The surface our binder covers is a helix on the bacterial N-acetyltransferase GCN5, where small alanines and a leucine lie among glutamates, together with the strands and loops beside it. The binder is a 78-residue miniprotein with an N-terminal loop and three helices.

Here is the target: MPSPFPASSQHLLYFPVEESDFDELLSVYNSNPDYMEYAYGKREVTVQTVESDHAENLAMEDSYSILLRSRSTRDLVGIAQFILRNPRDGNPWLGLIMLHKDHQGKGYAQHFLDTLIAWYKENGYTSLHLGVLDKNRGVVPFYEKCGFRVYEERMTEKLGLVICMAYDIK

And here is the starting design: MLLLFGRFKEEYALLYDDDPDGEGELAYRALIQAALDYVRARARGDERASAYLSRYRNSRRHFMRLVREARERRERRR

Computed backbone of the complex, before any changes:
Amino acid sequence: MPSPFPASSQHLLYFPVEESDFDELLSVYNSNPDYMEYAYGKREVTVQTVESDHAENLAMEDSYSILLRSRSTRDLVGIAQFILRNPRDGNPWLGLIMLHKDHQGKGYAQHFLDTLIAWYKENGYTSLHLGVLDKNRGVVPFYEKCGFRVYEERMTEKLGLVICMAYDIK
Amino acid sequence: MLLLFGRFKEEYALLYDDDPDGEGELAYRALIQAALDYVRARARGDERASAYLSRYRNSRRHFMRLVREARERRERRR
């Protein structure tokens, strides 16, 4: 059993997502219309999309869905979803990280990733995996700077081509 | 400059290469529906939420069994 995910880090507070958060989370989703189109086929989504994503994460064994709030302002910065064991390959995966547009470009994603990687390391994991939608490939350099490397490109039925990346945890 | 999503939802529950009768796909859709029913029951404060939780847990157990069986078949082919 892994240790609990931390309640905070230097710049962020972390809360398990609850159903009462869905309306606030909808604002995060719809602040990212290009990604909404890439992932869901439309530039604006409804709360049913937030519900479905939460449910899909719950379908996975040992899954996490975490709100990210600014430590200083308590503003909702974003959401992350991750799992200990992806059923397809047995590896830990970051399944989603989405920041509100107003909180992007401020180092929050890097800061969260550092916290997540440290948590996996403390719990004996040796890698972390993620997928980038091909239409969103502009973010690949960001993940490369964070220490992830591309290892596979996979065609998927629902999301098209996905660029699979991994971080080697020493 | 651009951030910042990696989302690979299909990797969470893929049986597609190894689902000859479609049983895995049906079980996955049933699991998602059961999870959604439970999530919605919680959101509305439904007093029957524990019954929805039980159905969700049963559906998850069934789906995860199918995933393990598919993984084992894939590993035997290597």
């Amino acid at each position: 059993m892994p240790s609990p995910f931390p309640a905070s880090s230097q710049h962020l507070l972390y809360f398990p997502v609850e159903e009462s958060d869905f309306d606030e989370l909808l604002s995060v989703y719809n602040s990212n219309p290009d990604y909404m189109e890439y992932a869901y086929g439309k530039r604006e989504v409804t709360v049913q999309t937030v519900e479905s994503d939460h449910a899909e994460n719950l379908a996975m064994e040992d899954s996490y869905s975490i709100l990210l709030r600014s430590r200083s302002t308590r503003d909702l910065v974003g959401i992350a979803q991750f799992i200990l064991r992806n059923p397809r390959d047995g590896n830990p995966w970051l399944g989603l990280i989405m920041l509100h547009k107003d909180h992007q470009g401020k180092g929050y994603a890097q800061h969260f990733l550092d916290t997540l990687i440290a948590w996996y390391k403390e719990n004996g994991y040796t890698s972390l995996h993620l997928g980038v939608l091909d239409k969103n490939r502009g973010v690949v350099p960001f993940y490369e700077k964070c220490g992830f490397r591309v290892y596979e490109e996979r065609m998927t039925e629902k999301l098209g081509l996905v660029i699979c990346m991994a971080y080697d945890i020493k | 400059m651009l951030l910042l999503f990696g989302r690979f939802k299909e990797e969470y529950a893929l049986l597609y290469d190894d689902d000859p009768d479609g049983e895995g796909e049906l079980a996955y859709r049933a699991l998602i529906q059961a999870a959604l029913d439970y999530v919605r029951a919680r959101a509305r404060g439904d007093e029957r939420a524990s019954a929805y939780l039980s159905r969700y847990r049963n559906s998850r157990r069934h789906f995860m069994r199918l995933v393990r069986e598919a993984r084992e078949r894939r590993e035997r082919r290597r």

Every structure and outcome you will meet is computed by a predictive model, not measured.

At the start, binder helix 2 lays L31, I32, A35, L36 and V39 along the target helix that runs from E51 to A59. Salt bridges surround this patch: binder K9, R40 and R42 pair with target E56, E51 and E19, and binder E11 pairs with target R88 and R154. Each mutant makes two swaps in the best binder so far, which we call the reference.

## Mutant 1: E10I + Y28L

For E10I + Y28L, predicted binding persists essentially unchanged. In binder helix 1, E10 only grazes target residues T156 to L159, whereas isoleucine rests against K158. In helix 2, the new leucine just reaches target M60. The binder shifts and its R60 loses a hydrogen bond to the backbone of target L58, so gains and losses may cancel. We keep neither swap.

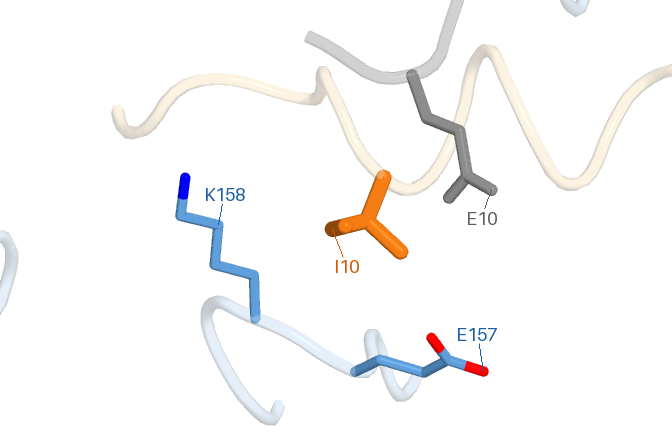
E10I near target E157 and K158, with the old binder laid onto the new pose, the old side chain gray, the new one orange and target residues blue. The close-ups each come from a single predicted structure, whose polar contacts are dashed; the description keeps to bonds found in a majority of the models.

## Mutant 2: E11Q + L31W

Set against the reference, E11Q + L31W is predicted to be a weaker binder. Glutamine removes the charge that pairs with target R88 and R154, and tryptophan adds bulk where binder L31 meets target A59. The mutant has no reliable placement, so we cannot see which change matters.

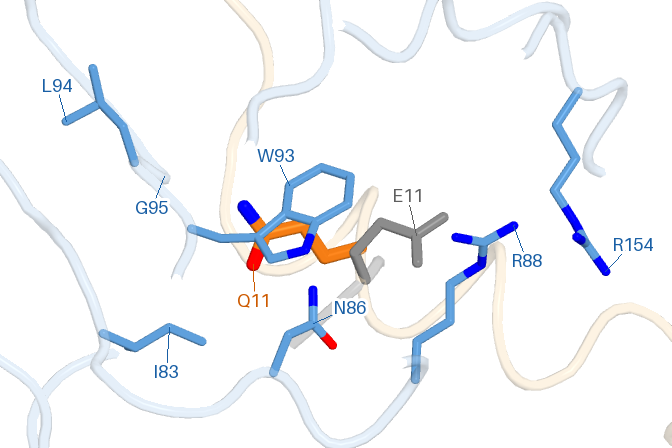
E11Q among target residues including R88, W93 and R154.

## Mutant 3: E10V + E11G

E10V + E11G against this target: no appreciable effect predicted. Neither new residue keeps steady contact, so the salt bridges to target R88 and R154 vanish. Binder R60 also loses its hydrogen bond, while the backbone of binder F5 gains one to target Y35. Those bridges seem dispensable, or at least replaceable. The reference stands.

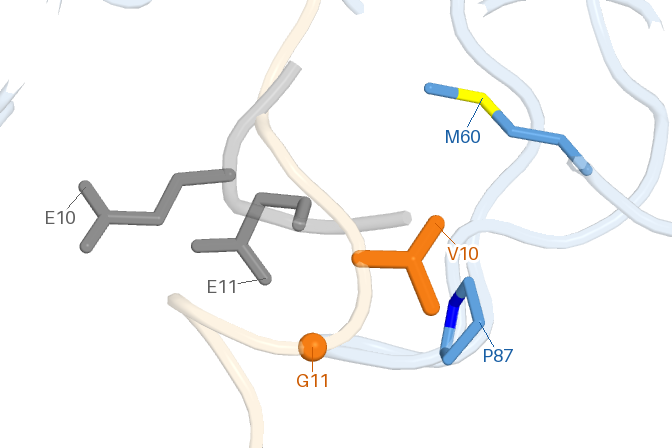
E10V + E11G with target M60 and P87, the old binder overlaid on the new pose.

## Mutant 4: F5L + E11A

Judged against the reference, the modelled hold of F5L + E11A is neither firmer nor looser. Leucine gives loop position 5 a contact with target L159, and alanine trades the E11 salt bridges for a nonpolar contact with target P87. The binder moves, again giving up its R60 hydrogen bond, and we carry nothing forward.

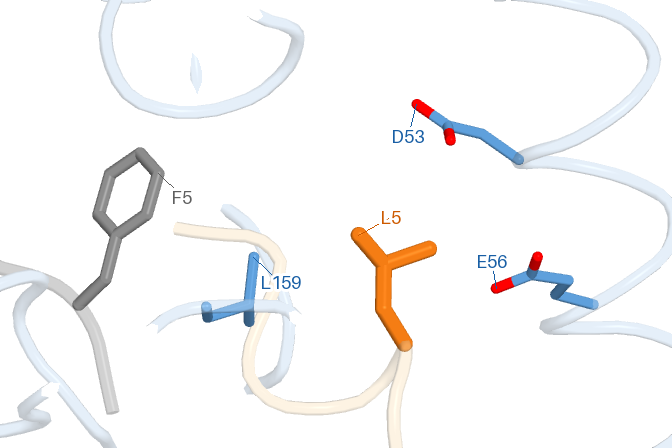
F5L with target D53, E56 and L159, the old binder overlaid on the new pose.

## Mutant 5: L2F + E10R

With L2F + E10R, predicted binding goes down. Binder L2 has no steady partner to lose, while arginine reverses the charge of a residue lying near target K158. Repulsion is plausible, but the mutant's position is uncertain and the phenylalanine could also be responsible.

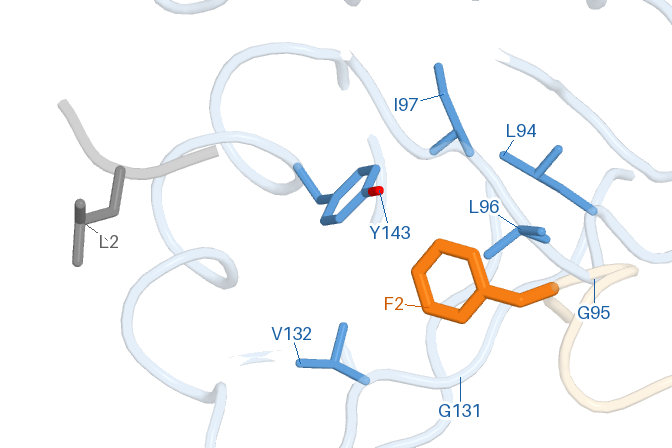
L2F, laid onto the earlier pose, near target L96, I97 and Y143.

## Mutant 6: A35V + R40H

For A35V + R40H, binding is expected to deteriorate. In the reference, binder A35 sits against target A55 and binder R40 pairs with target E51. No dependable complex emerges for the mutant. Branched valine may crowd the two helices, and histidine, shorter and mostly neutral, is a poor substitute in a salt bridge.

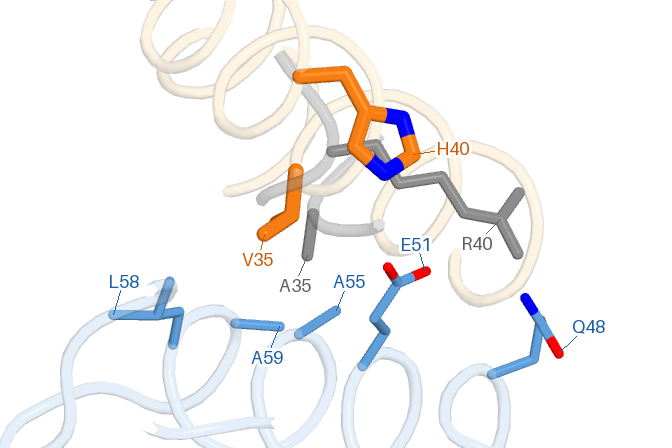
A35V + R40H facing target E51, A55, L58 and A59.

## Mutant 7: F8L + A13V

Set against the reference, F8L + A13V is computed to be a roughly equivalent binder. Position 8 exchanges target W93 for M60, and position 13 has no steady contact either way. Binder L4 picks up target Y35 and L96 as binder R60 loses its hydrogen bond. The loop seems able to settle in several ways, and the reference stays.

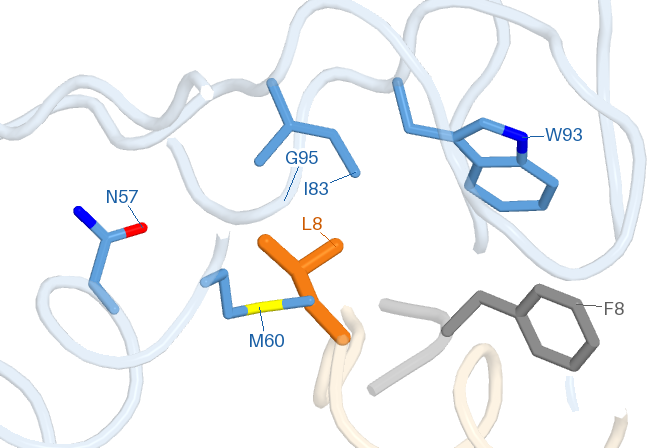
F8L with target M60 and W93, the old binder overlaid on the new pose.

## Mutant 8: E10K + Y12L

E10K + Y12L against this target: unfavorable in the prediction. Binder Y12 only brushes target M60 and P87, and the mutant cannot be placed well enough to read new contacts. Once more, a positive charge at position 10, near target K158, accompanies a setback.

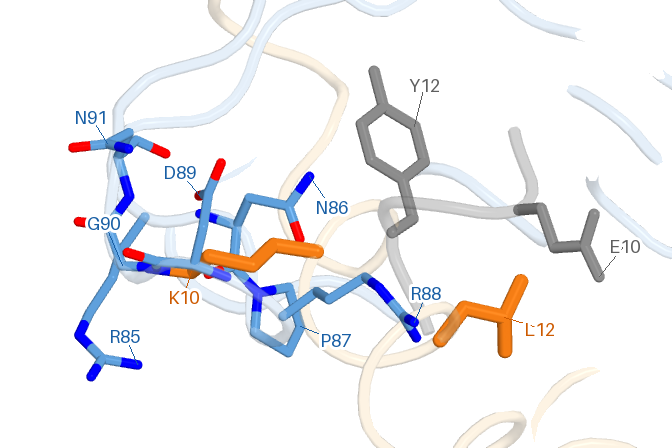
E10K + Y12L, laid onto the earlier pose, beside the target stretch from R85 to N91.

## Mutant 9: F5W + A35K

Judged against the reference, the predicted hold of F5W + A35K is looser. Binder F5 has no steady partner, but A35 lies directly against target A55, where a long, charged lysine probably has little room. With no trustworthy pose, we cannot rule out the tryptophan either.

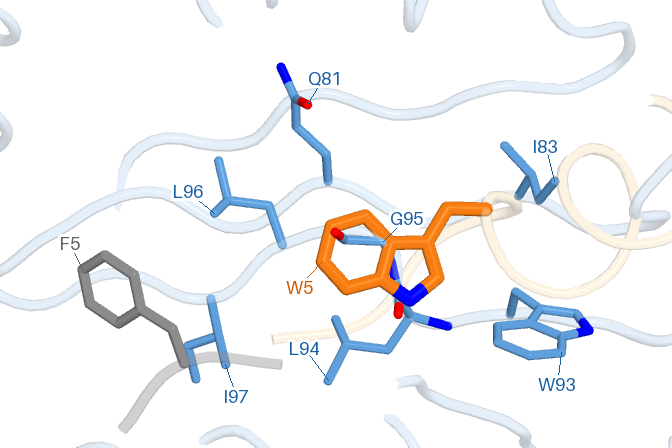
F5W, laid onto the earlier pose, near target W93, G95 and L96.

## Mutant 10: G6M + L36Q

With G6M + L36Q, computed binding drops. Binder L36 normally covers target E51 and A55, a job that polar glutamine may do less well. Binder G6 has no steady contact, though replacing it restricts the loop. The mutant finds no clear seat, so both explanations remain open.

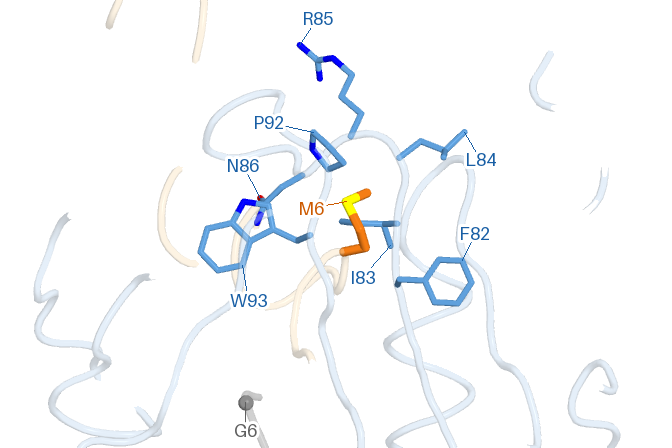
G6M, laid onto the earlier pose, near target I83, R85 and W93.

## Mutant 11: G6L + Y12L

For G6L + Y12L, binding is predicted to remain much as it is. The new L6 skims target T156 and L159, and position 12 loses its faint contacts. The binder shifts, bringing its K9 to target K158 and its R71 to the backbone of target P87, while its R60 lets go. We keep neither swap, but tolerance of Y12L here points toward E10K as the trouble in mutant 8.

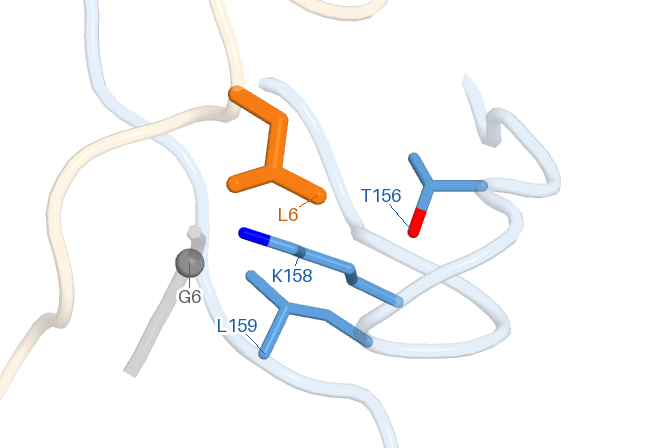
G6L with target T156, K158 and L159, the old binder overlaid on the new pose.

## Mutant 12: E11Q + V67A

Set against the reference, E11Q + V67A is predicted to be a stronger binder, and it becomes our new reference. Glutamine gives up the salt bridges and lies against target W93. In helix 3, alanine meets target P87, where valine had no steady contact.

The whole binder resettles: its F63 also reaches target P87, its M64 meets target M60, and its A35 adds target A59. It loses the R60 hydrogen bond and the contact between its V39 and target E51. Perhaps the smaller side chain lets helix 3 come closer, though neither swap is tested alone. Since E11Q is acceptable here, L31W becomes the likelier culprit in mutant 2.

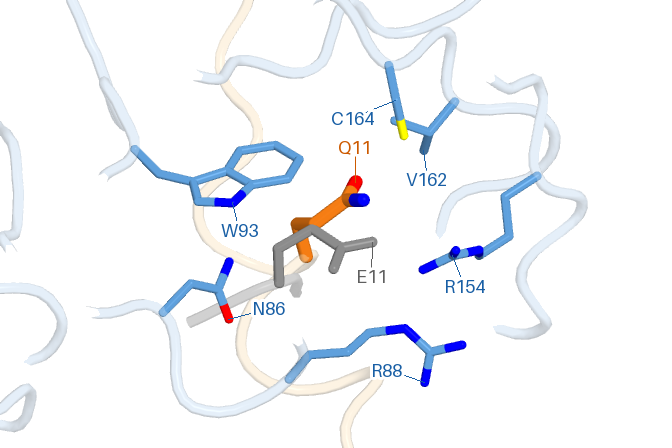
E11Q with target N86, R88, W93 and R154.

## Mutant 13: G6A + A35R

G6A + A35R against this target: predicted to be strongly unfavorable. Binder A35 now nestles against both target A55 and A59, a space unlikely to accept arginine. Binder G6 lightly touches target Y35, G95 and G131, so even an added methyl might matter there. We have no credible pose to settle it.

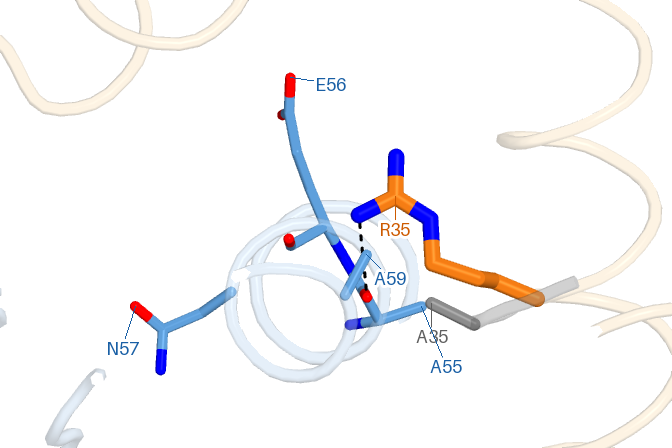
A35R opposite target A55, E56 and A59.

## Mutant 14: L3S + R40N

Judged against the reference, the modelled hold of L3S + R40N is far looser. Serine removes the greasy side chain that rests on target F142, and neutral asparagine cannot form the salt bridge to target E51. Either loss could explain why this mutant has no well-defined place on the target.

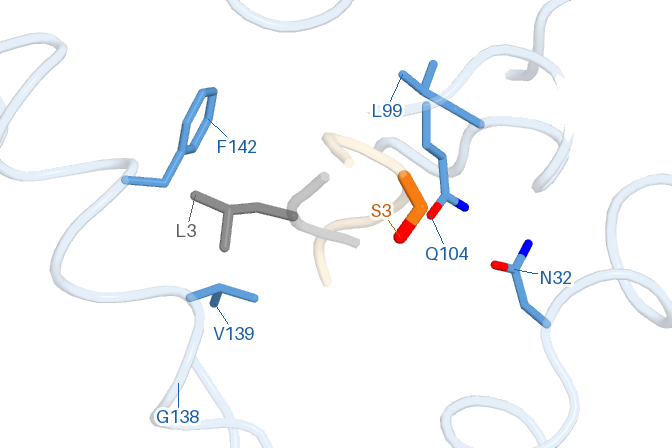
L3S, laid onto the earlier pose, near target L99, V139 and F142.

## Mutant 15: E10A + Y56M

With E10A + Y56M, predicted binding goes up sharply, and both swaps join the reference. Position 10 leaves target L159 and, as alanine, only grazes target R88 and R154. In helix 3, methionine stays against target L58 but gives up tyrosine's hydrogen bond to that backbone and its contact with target A59.

The gains appear elsewhere. Binder R7 forms a backbone-to-backbone hydrogen bond with target G95, and binder V39 and R40 settle against target E19 and E51, although binder M64 leaves target M60 and E61. Slimmer side chains may let the binder seat better, but the local contacts do not explain so large a gain, and we cannot divide the credit.

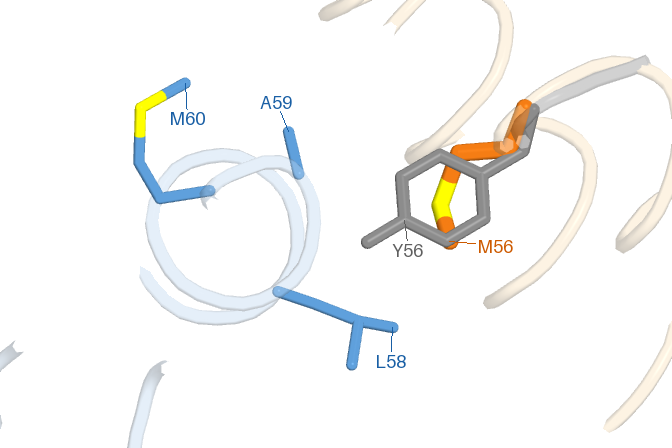
Y56M beside target L58, A59 and M60.

## Mutant 16: A35I + R42F

For A35I + R42F, binding is expected to deteriorate severely. Isoleucine brings a branched side chain to the close contact with target A55 and A59, and phenylalanine removes the charge that pairs with target E19. No reliable arrangement results. Crowding, the lost salt bridge or both may be at work.

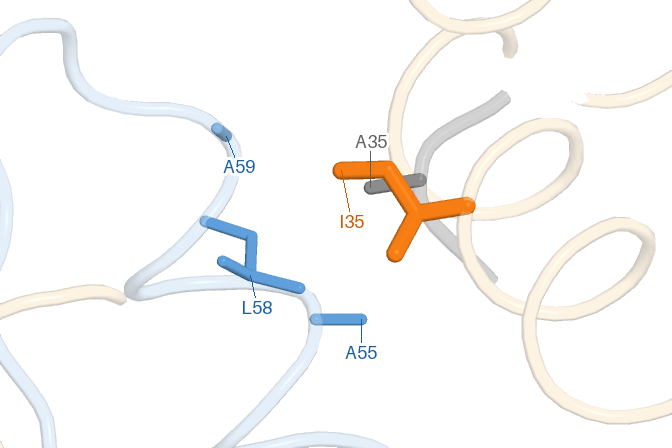
A35I opposite target A55, L58 and A59.

## Mutant 17: V39Y + R42Y

Set against the reference, V39Y + R42Y is predicted to be a much weaker binder. Y39 keeps valine's contacts with target E19, F22 and H54 but exchanges A55 for E51, and binder Y42 loses target E19 altogether. The binder shifts, and its F5 and R7 lose their backbone hydrogen bonds to target Y35 and G95. A disturbance on helix 2 apparently reaches all the way to the loop.

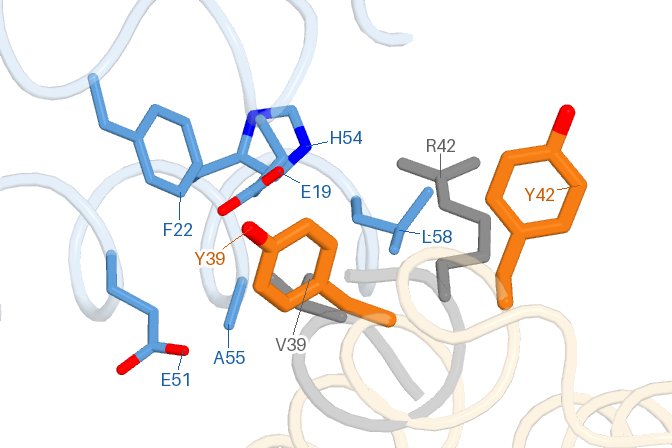
V39Y + R42Y with target E19, F22, E51 and H54.

## Mutant 18: L2S + L14E

L2S + L14E against this target: essentially no predicted effect. Position 2 remains at the fringe, while position 14 trades contact with target R88 for T156 and a salt bridge to R154. Binder L15 gains target M60 and a backbone hydrogen bond with target R88, but binder R7 loses its bond to target G95. The exchange looks even, so we keep neither swap.

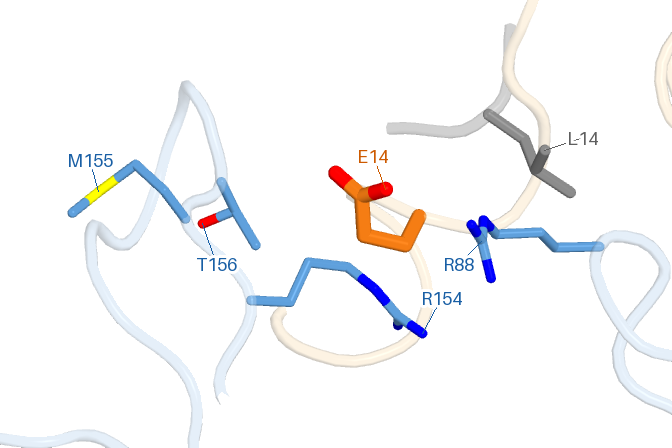
L14E with target R88, R154 and T156, the old binder overlaid on the new pose.

## What the target wants

Our best design is mutant 15, which carries E10A + E11Q + Y56M + V67A and is predicted to bind far better than the start, with a confidently modelled interface.

Here is its sequence: MLLLFGRFKAQYALLYDDDPDGEGELAYRALIQAALDYVRARARGDERASAYLSRMRNSRRHFMRLAREARERRERRR

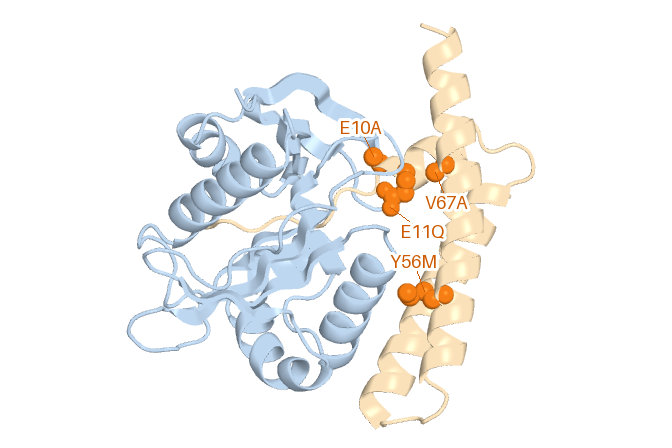
The final complex, with the target pale blue, the binder pale orange and the side chains changed from the start as orange spheres.

The predictions favor a compact, nonpolar face on binder helix 2: L31, I32, A35, L36 and V39 over the target helix around A55 and A59. They also favor keeping binder R40 and R42 opposite target E51 and E19.

On helix 3, the favored design has flexible, nonpolar M56 on target L58, with hydrophobic F63 and M64 and small A67 around target P87. Binder R60, R71 and R74 hydrogen-bond to the target's backbone. In the binder's loop, hydrophobic L3, F5 and F8 cover target F142, L96 and W93 respectively. Binder positions 10 and 11 do best here as neutral alanine and glutamine, although removing their charges does not always help.

What should we avoid? Every mutant that enlarges binder position 31, 35 or 39, replaces R40 or R42, makes L3 or L36 polar, or puts a positive charge at position 10 is predicted to bind less well. Because the swaps come in pairs, each warning is an inference. The best supported is at position 35, where four different replacements all accompany a loss and the predictions favor alanine.